# A minibinder and its variants against a HEPN domain-containing protein

The binder covers a largely helical surface of its target, a HEPN domain-containing protein. Hydrophobic side chains from the helices and the N-terminal strand form the floor of this site, with charged and polar residues along its edges. The structures are computed, as are the effects on binding, and however reasonable they look, none has been measured.

Target sequence: MNIKIGDYLIASDERQFIVKAKRVVEESKLTKAENIGKEYYQAIAYCTNFNSALKFIPQQVLRSEHDILVIKEKLNKIDEDINAFRNSINLENILVPKEEYEELVEDSKKLSCLEGAGVDNWEGYSEAMEYMEEQA

Starting binder, 76 residues in three helices: GINLERTLARVERNRDNIEELINIAQEVIREIKRLLNEYENSSSDKDRERLYKRIIELTILLEFIYAKIPPLYASR

Computed backbone of the complex, before any changes:
Amino acid sequence: MNIKIGDYLIASDERQFIVKAKRVVEESKLTKAENIGKEYYQAIAYCTNFNSALKFIPQQVLRSEHDILVIKEKLNKIDEDINAFRNSINLENILVPKEEYEELVEDSKKLSCLEGAGVDNWEGYSEAMEYMEEQA
Amino acid sequence: GINLERTLARVERNRDNIEELINIAQEVIREIKRLLNEYENSSSDKDRERLYKRIIELTILLEFIYAKIPPLYASR
């Protein structure tokens, strides 16, 4: 599992959560010029649980107006994904008002009870089933 | 507000309930939006710093919840 926020990454393995910070290769006497400016992630904390990693990162961040814009865009994207998911459910399923759903459940229960009592032996049963099929 | 420990517990209880996980995510989104508005309207640098750290904290929580909802990440 990898969770990114600003210049930070929370990675998990089977035993721990690793907080990594994005770093940029800076000019030094030991650095090749072609590597200056390249990005990498450096492990800065090893946490035994997610809550510890979640608490650690806010203590490390520097306030950034760019990150505020990124967060706003992220929220909008998540809202869009939720709407798309719920619309895809509507294509496979139909949303109904809660009250209408409860009525359908009660009708289904009533039918189940009638079937258990042998309503198929009722003299009008076949005619009712024919009528139902004509309405389909 | 959002209590982190209670919310994490609620997510675990509902790990097989996609609709409830979405509801939790939406609650966190609403709180982040509220904090963002407060941040933008704040005139105090100390308040902005406090709000910023809280916004980051809840954004990480949101990403954690979002990762638990495979239909939002998987090709559908």
């Amino acid at each position: 599992m990898n969770i990114k926020i600003g210049d930070y990454l929370i990675a998990s393995d089977e035993r721990q959560f690793i907080v990594k910070a994005k770093r940029v290769v800076e000019e030094s006497k030991l650095t090749k010029a072609e590597n200056i400016g390249k990005e990498y992630y450096q492990a800065i904390a090893y946490c035994t649980n997610f809550n510890s990693a979640l608490k650690f990162i806010p203590q490390q961040v520097l306030r950034s107006e760019h990150d505020i814009l990124v967060i706003k865009e992220k929220l909008n994207k998540i809202d869009e994904d939720i709407n798309a998911f719920r619309n895809s459910i509507n294509l496979e399923n139909i949303l109904v008002p809660k009250e209408e759903y409860e009525e359908l459940v009660e009708d289904s229960k009533k039918l189940s009870c009638l079937e258990g009592a042998g309503v198929d032996n009722w003299e009008g049963y076949s005619e009712a089933m024919e009528y139902m099929e004509e309405q389909a | 507000g959002i209590n982190l420990e209670r919310t994490l517990a609620r997510v675990e209880r509902n790990r097989d309930n996609i609709e409830e996980l979405i509801n939790i995510a939406q609650e966190v989104i609403r709180e982040i939006k509220r904090l963002l508005n407060e941040y933008e309207n704040s005139s105090s640098d100390k308040d902005r710093e406090r709000l910023y750290k809280r916004i980051i904290e809840l954004t990480i929580l949101l990403e954690f919840i979002y990762a638990k909802i495979p239909p939002l990440y998987a090709s559908r």

Each step compares a binder mutation with the reference, the best design so far.

1. With isoleucine in place of Leu4, in helix 1, the modelled interaction gets stronger. The leucine lies against the target's Leu54 and Lys55. Isoleucine keeps only Leu54, while the binder's Glu5 settles against target Asn51. The branched side chain may seat this end of the helix better, and the variant becomes the reference.

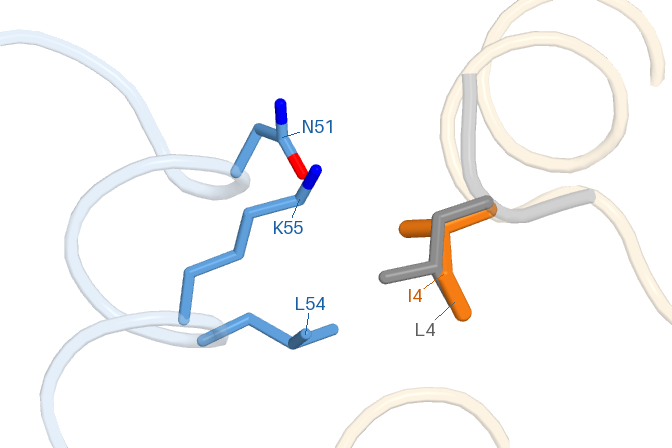
Isoleucine (orange) in place of Leu4 (gray), with target Asn51, Leu54 and Lys55 in blue. These views use one predicted model apiece and draw its polar contacts as dashes; a bond that most other predictions lack is treated as absent in the text.

2. Isoleucine in place of Tyr52, in helix 3, ranks far worse. The tyrosine rests on target Val61, Arg63, Ser64 and Ile68, and hydrogen-bonds to Asp67 and the Ser64 backbone. Isoleucine only grazes Ile68, and the binder's Tyr39 and Asp45 lose contacts with target Arg63. A short aliphatic group apparently cannot fill this corner or satisfy its polar groups.

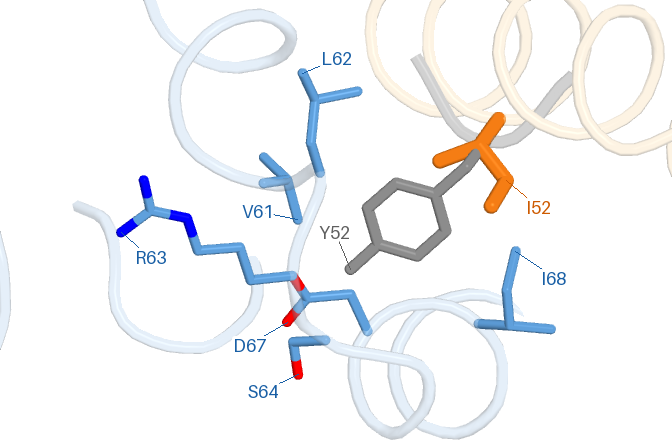
Isoleucine in place of Tyr52, with target Val61, Arg63, Ser64, Asp67 and Ile68.

3. Tyrosine in place of Lys53 is expected to reduce affinity. The lysine leans on target Pro58 from helix 3, whereas the ring merely brushes Leu62. Despite some new packing elsewhere, binder Glu5 loses contacts with target Asn51 and Lys55, and binder Ile18 leaves target Phe85. The cost may lie in these more distant changes.

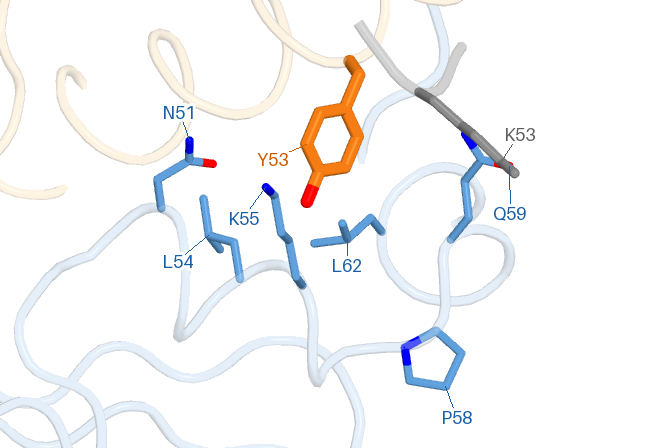
Tyrosine in place of Lys53, with target Leu54, Lys55, Pro58 and Leu62.

4. Glutamate in place of Asp45, early in helix 3, leaves predicted affinity about the same. Either acid forms a salt bridge with target Arg63, so the extra methylene seems to add little. Binder Tyr52 loses its hydrogen bond to target Asp67 without evident penalty. The reference keeps aspartate.

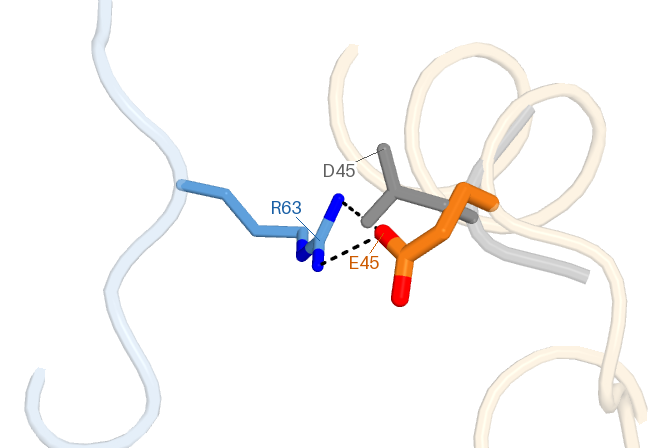
Glutamate in place of Asp45, with target Arg63.

5. With glutamate in place of Ala67, computed binding goes up. From its position late in helix 3, alanine scarcely reaches target Met1. The longer glutamate hydrogen-bonds to the backbone of target Asn2, which probably helps secure the target's N-terminus against the binder. This mutation is carried forward.

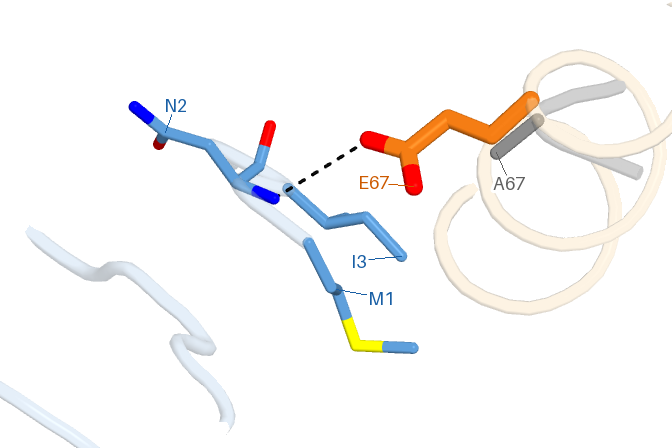
Glutamate in place of Ala67, with target Met1, Asn2 and Ile3.

6. Tyrosine in place of Phe64, a turn earlier, ranks level with the reference. Both rings sit against target Met1, Ile3 and Phe50, although binder Leu72 loses touch with target Ile82. This hydrophobic patch seems to use the ring and gain nothing from the hydroxyl. Phenylalanine stays.

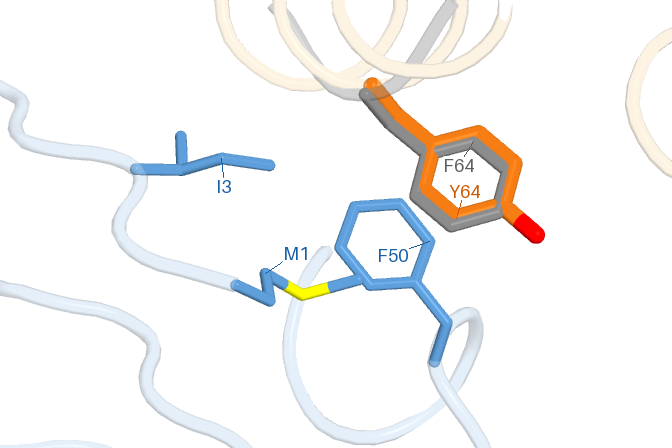
Tyrosine in place of Phe64, with target Met1, Ile3 and Phe50.

7. Asparagine in place of Tyr66, in helix 3, makes little difference to the modelled interaction. Tyrosine touches target Ile78 and Asp81 and hydrogen-bonds to the latter, while asparagine retains only Ile78. The bond to Asp81 may be worth little because water competes for it. The mutation is not kept.

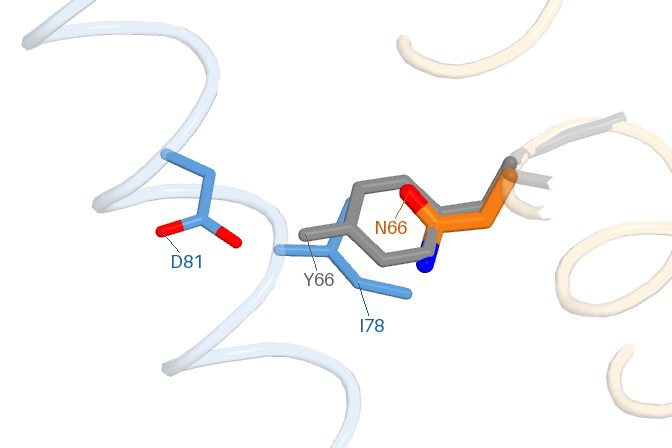
Asparagine in place of Tyr66, with target Ile78 and Asp81.

8. With glutamate in place of Lys53, predicted affinity is much lower. Local contacts do not explain this: glutamate rests on target Pro58, which the lysine only skims in this reference, and binder Glu57 gains a salt bridge to target Lys55. As with tyrosine here, however, binder Glu5 loses its packing against target Asn51 and its salt bridge to Lys55. Lys53 may help balance the binder's nearby acids, in which case reversing its charge would cost more than removing it.

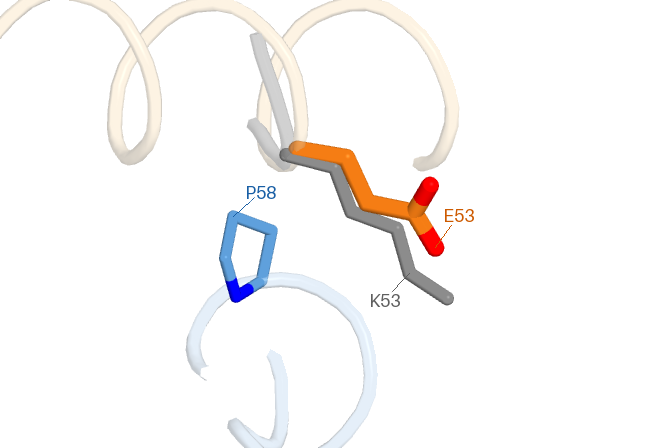
Glutamate in place of Lys53, with target Pro58.

9. Valine in place of Pro70 is expected to enhance affinity. The proline, late in helix 3, contacts target Lys98, whereas valine meets Phe85, a natural hydrophobic partner. Helix 2 also adjusts: binder Ile18, Gln26 and Ile29 pick up target Ile89, Asn83 and Leu75, respectively. Meanwhile binder Glu19 loses its salt bridge to target Arg86, and binder Leu72 leaves target Asp81 and Ile82. The gain could come from the new packing or from restoring a backbone NH to the helix. Valine joins the reference.

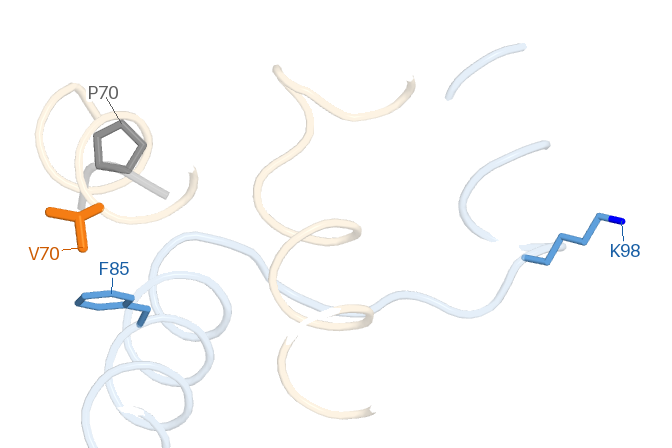
Valine in place of Pro70, with target Phe85 and Lys98.

10. With glutamine in place of Tyr52, the modelled interaction gets much weaker. Glutamine hydrogen-bonds to the backbone of target Arg63 and Ser64 but gives up the packing on Val61, Ser64 and Ile68. Binder Tyr39 again stops resting on target Arg63 and Glu65. Taken with the isoleucine result, this suggests that the site needs the ring's bulk, both to cover the target and to support Tyr39.

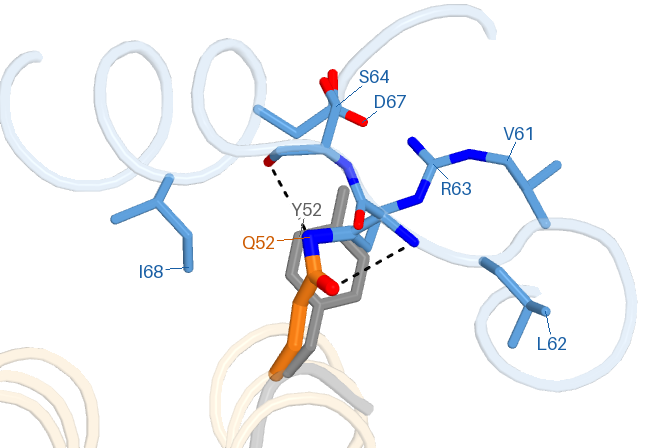
Glutamine in place of Tyr52, with target Val61, Arg63, Ser64 and Ile68.

11. Methionine in place of Leu62, midway along helix 3, leaves computed binding essentially unchanged. It keeps leucine's contact with target Ile78 and extends to Leu75, with some added packing elsewhere. The cost of ordering a more flexible side chain may offset those gains. Leucine is retained.

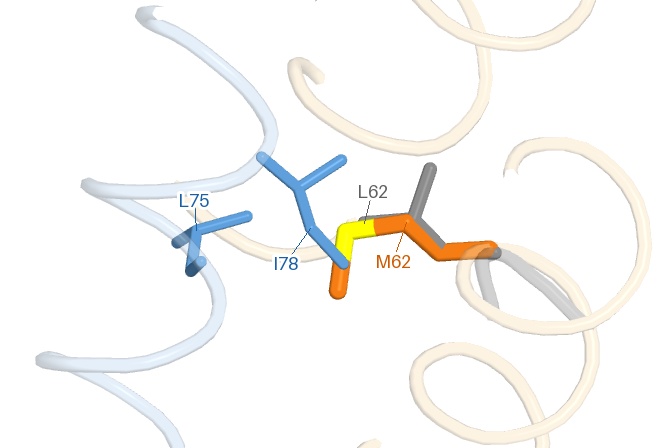
Methionine in place of Leu62, with target Leu75 and Ile78.

12. Asparagine in place of Asp16 ranks about the same and is not adopted. The position lies in the loop between helices 1 and 2, where neither residue makes lasting contact with the target, so its charge presumably matters little.

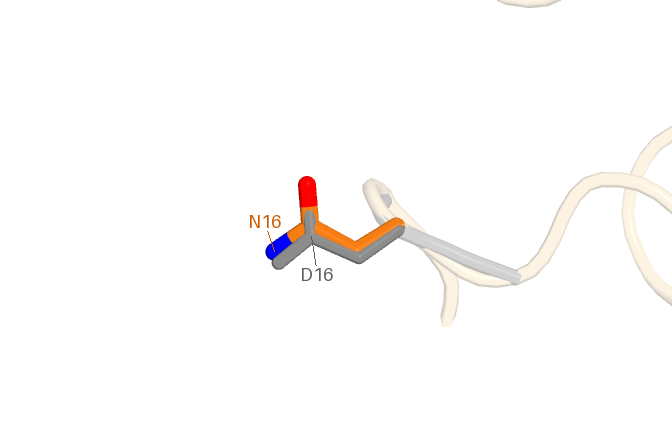
Asparagine in place of Asp16, with no target residue near enough to be drawn.

13. With aspartate in place of Asn23, in helix 2, predicted affinity holds steady. A hydrogen bond to target Arg86 becomes a salt bridge. A charged group is harder to strip of water, which may cancel the added attraction. The reference keeps asparagine.

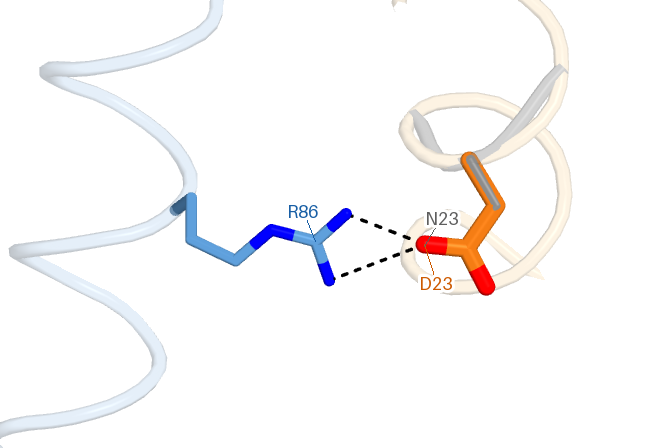
Aspartate in place of Asn23, with target Arg86.

14. Valine in place of Gln26, a turn further along helix 2, is expected to have little effect on affinity. Glutamine lies on target Ile82 and hydrogen-bonds to Asn83 and Arg86. Valine makes only glancing contact with Ile82 and Arg86, and binder Asn23 also loses its bond to that arginine. This polar network seems to contribute little overall. Glutamine stays.

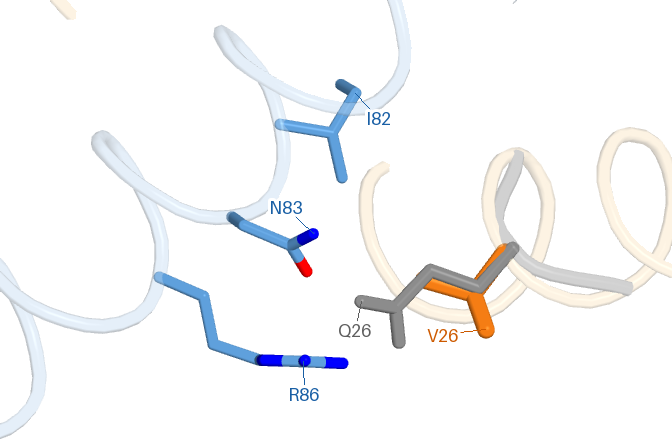
Valine in place of Gln26, with target Ile82, Asn83 and Arg86.

15. With glutamate in place of Gln26, computed binding hardly moves. Contact with target Ile82 persists, and a salt bridge to Arg86 replaces the hydrogen bonds to Asn83 and Arg86. As at position 23, an acid facing this arginine brings no evident advantage, and it is not kept.

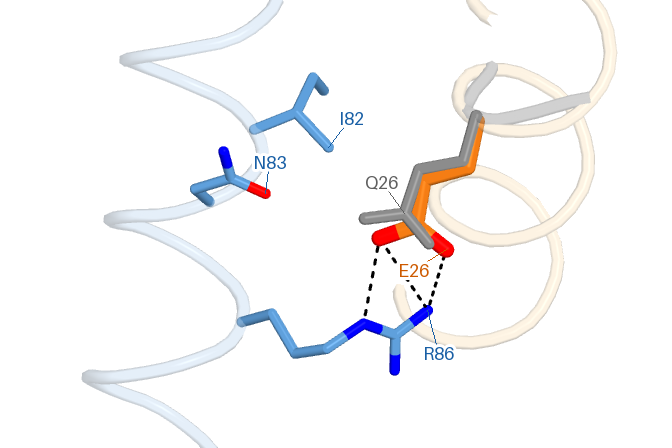
Glutamate in place of Gln26, with target Ile82, Asn83 and Arg86.

16. Histidine in place of Tyr66 ranks alongside the reference, which stands. The smaller ring still touches target Ile78 and hydrogen-bonds to Asp81, though it no longer packs against that aspartate, and binder Ile69 loses target Ile82. Tyrosine, asparagine and histidine all reach Ile78, which may be all this position needs.

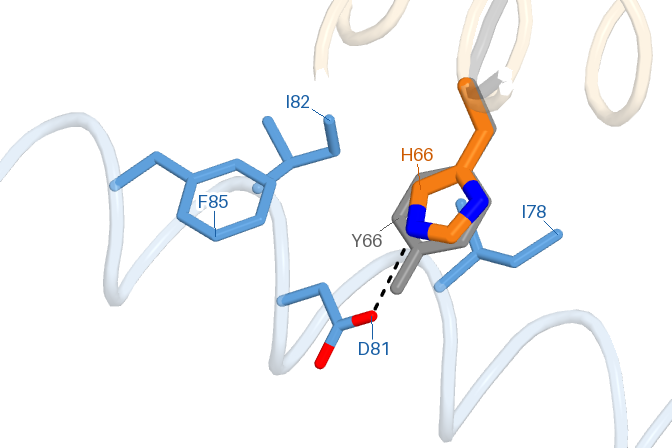
Histidine in place of Tyr66, with target Ile78, Asp81, Ile82 and Phe85.

The best design is the reference from step 9, with isoleucine in place of Leu4, glutamate in place of Ala67 and valine in place of Pro70. It ranks far better than the start, and its interface is predicted with confidence.

Final binder: GINIERTLARVERNRDNIEELINIAQEVIREIKRLLNEYENSSSDKDRERLYKRIIELTILLEFIYEKIVPLYASR

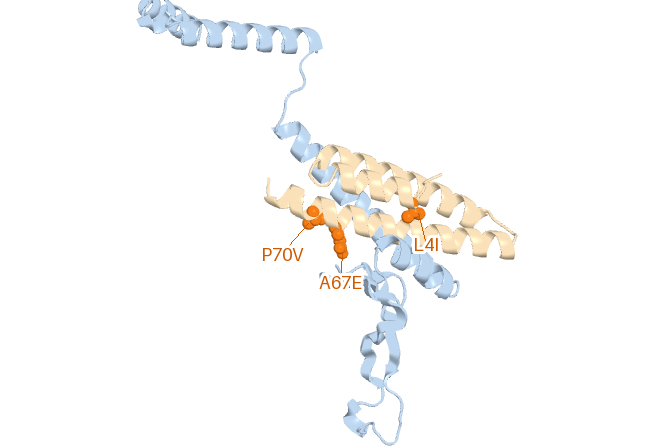
The whole final complex, with the target pale blue, the binder pale orange and the side chains that differ from the start as orange spheres.

The predictions favor a binder that lays hydrophobic side chains along the whole site. Binder Ile56, Thr59, Ile60 and Phe64 cover the patch around target Ile3, Ile5 and Phe50, while binder Ile29, Ile32, Leu36, Ile55 and Leu62 follow the target helix from Ile68 to Ile78. Salt bridges to target Arg63, Glu65, Lys72, Lys74 and Asp79 border this core. Most of these binder positions are never varied, so their roles rest on the modelled structure alone.

Among the positions tested, the predictions favor tyrosine at 52, lysine at 53, branched hydrophobic residues at 4 and 70 (isoleucine and valine), and a glutamate at 67 that reaches the target's N-terminal backbone. Positions 16, 23, 26, 45, 62, 64 and 66 tolerate the alternatives tried, and extra acids facing target Arg86 bring no predicted gain. The changes to avoid are a smaller, nonaromatic side chain at 52 and a ring or, above all, an acid at 53.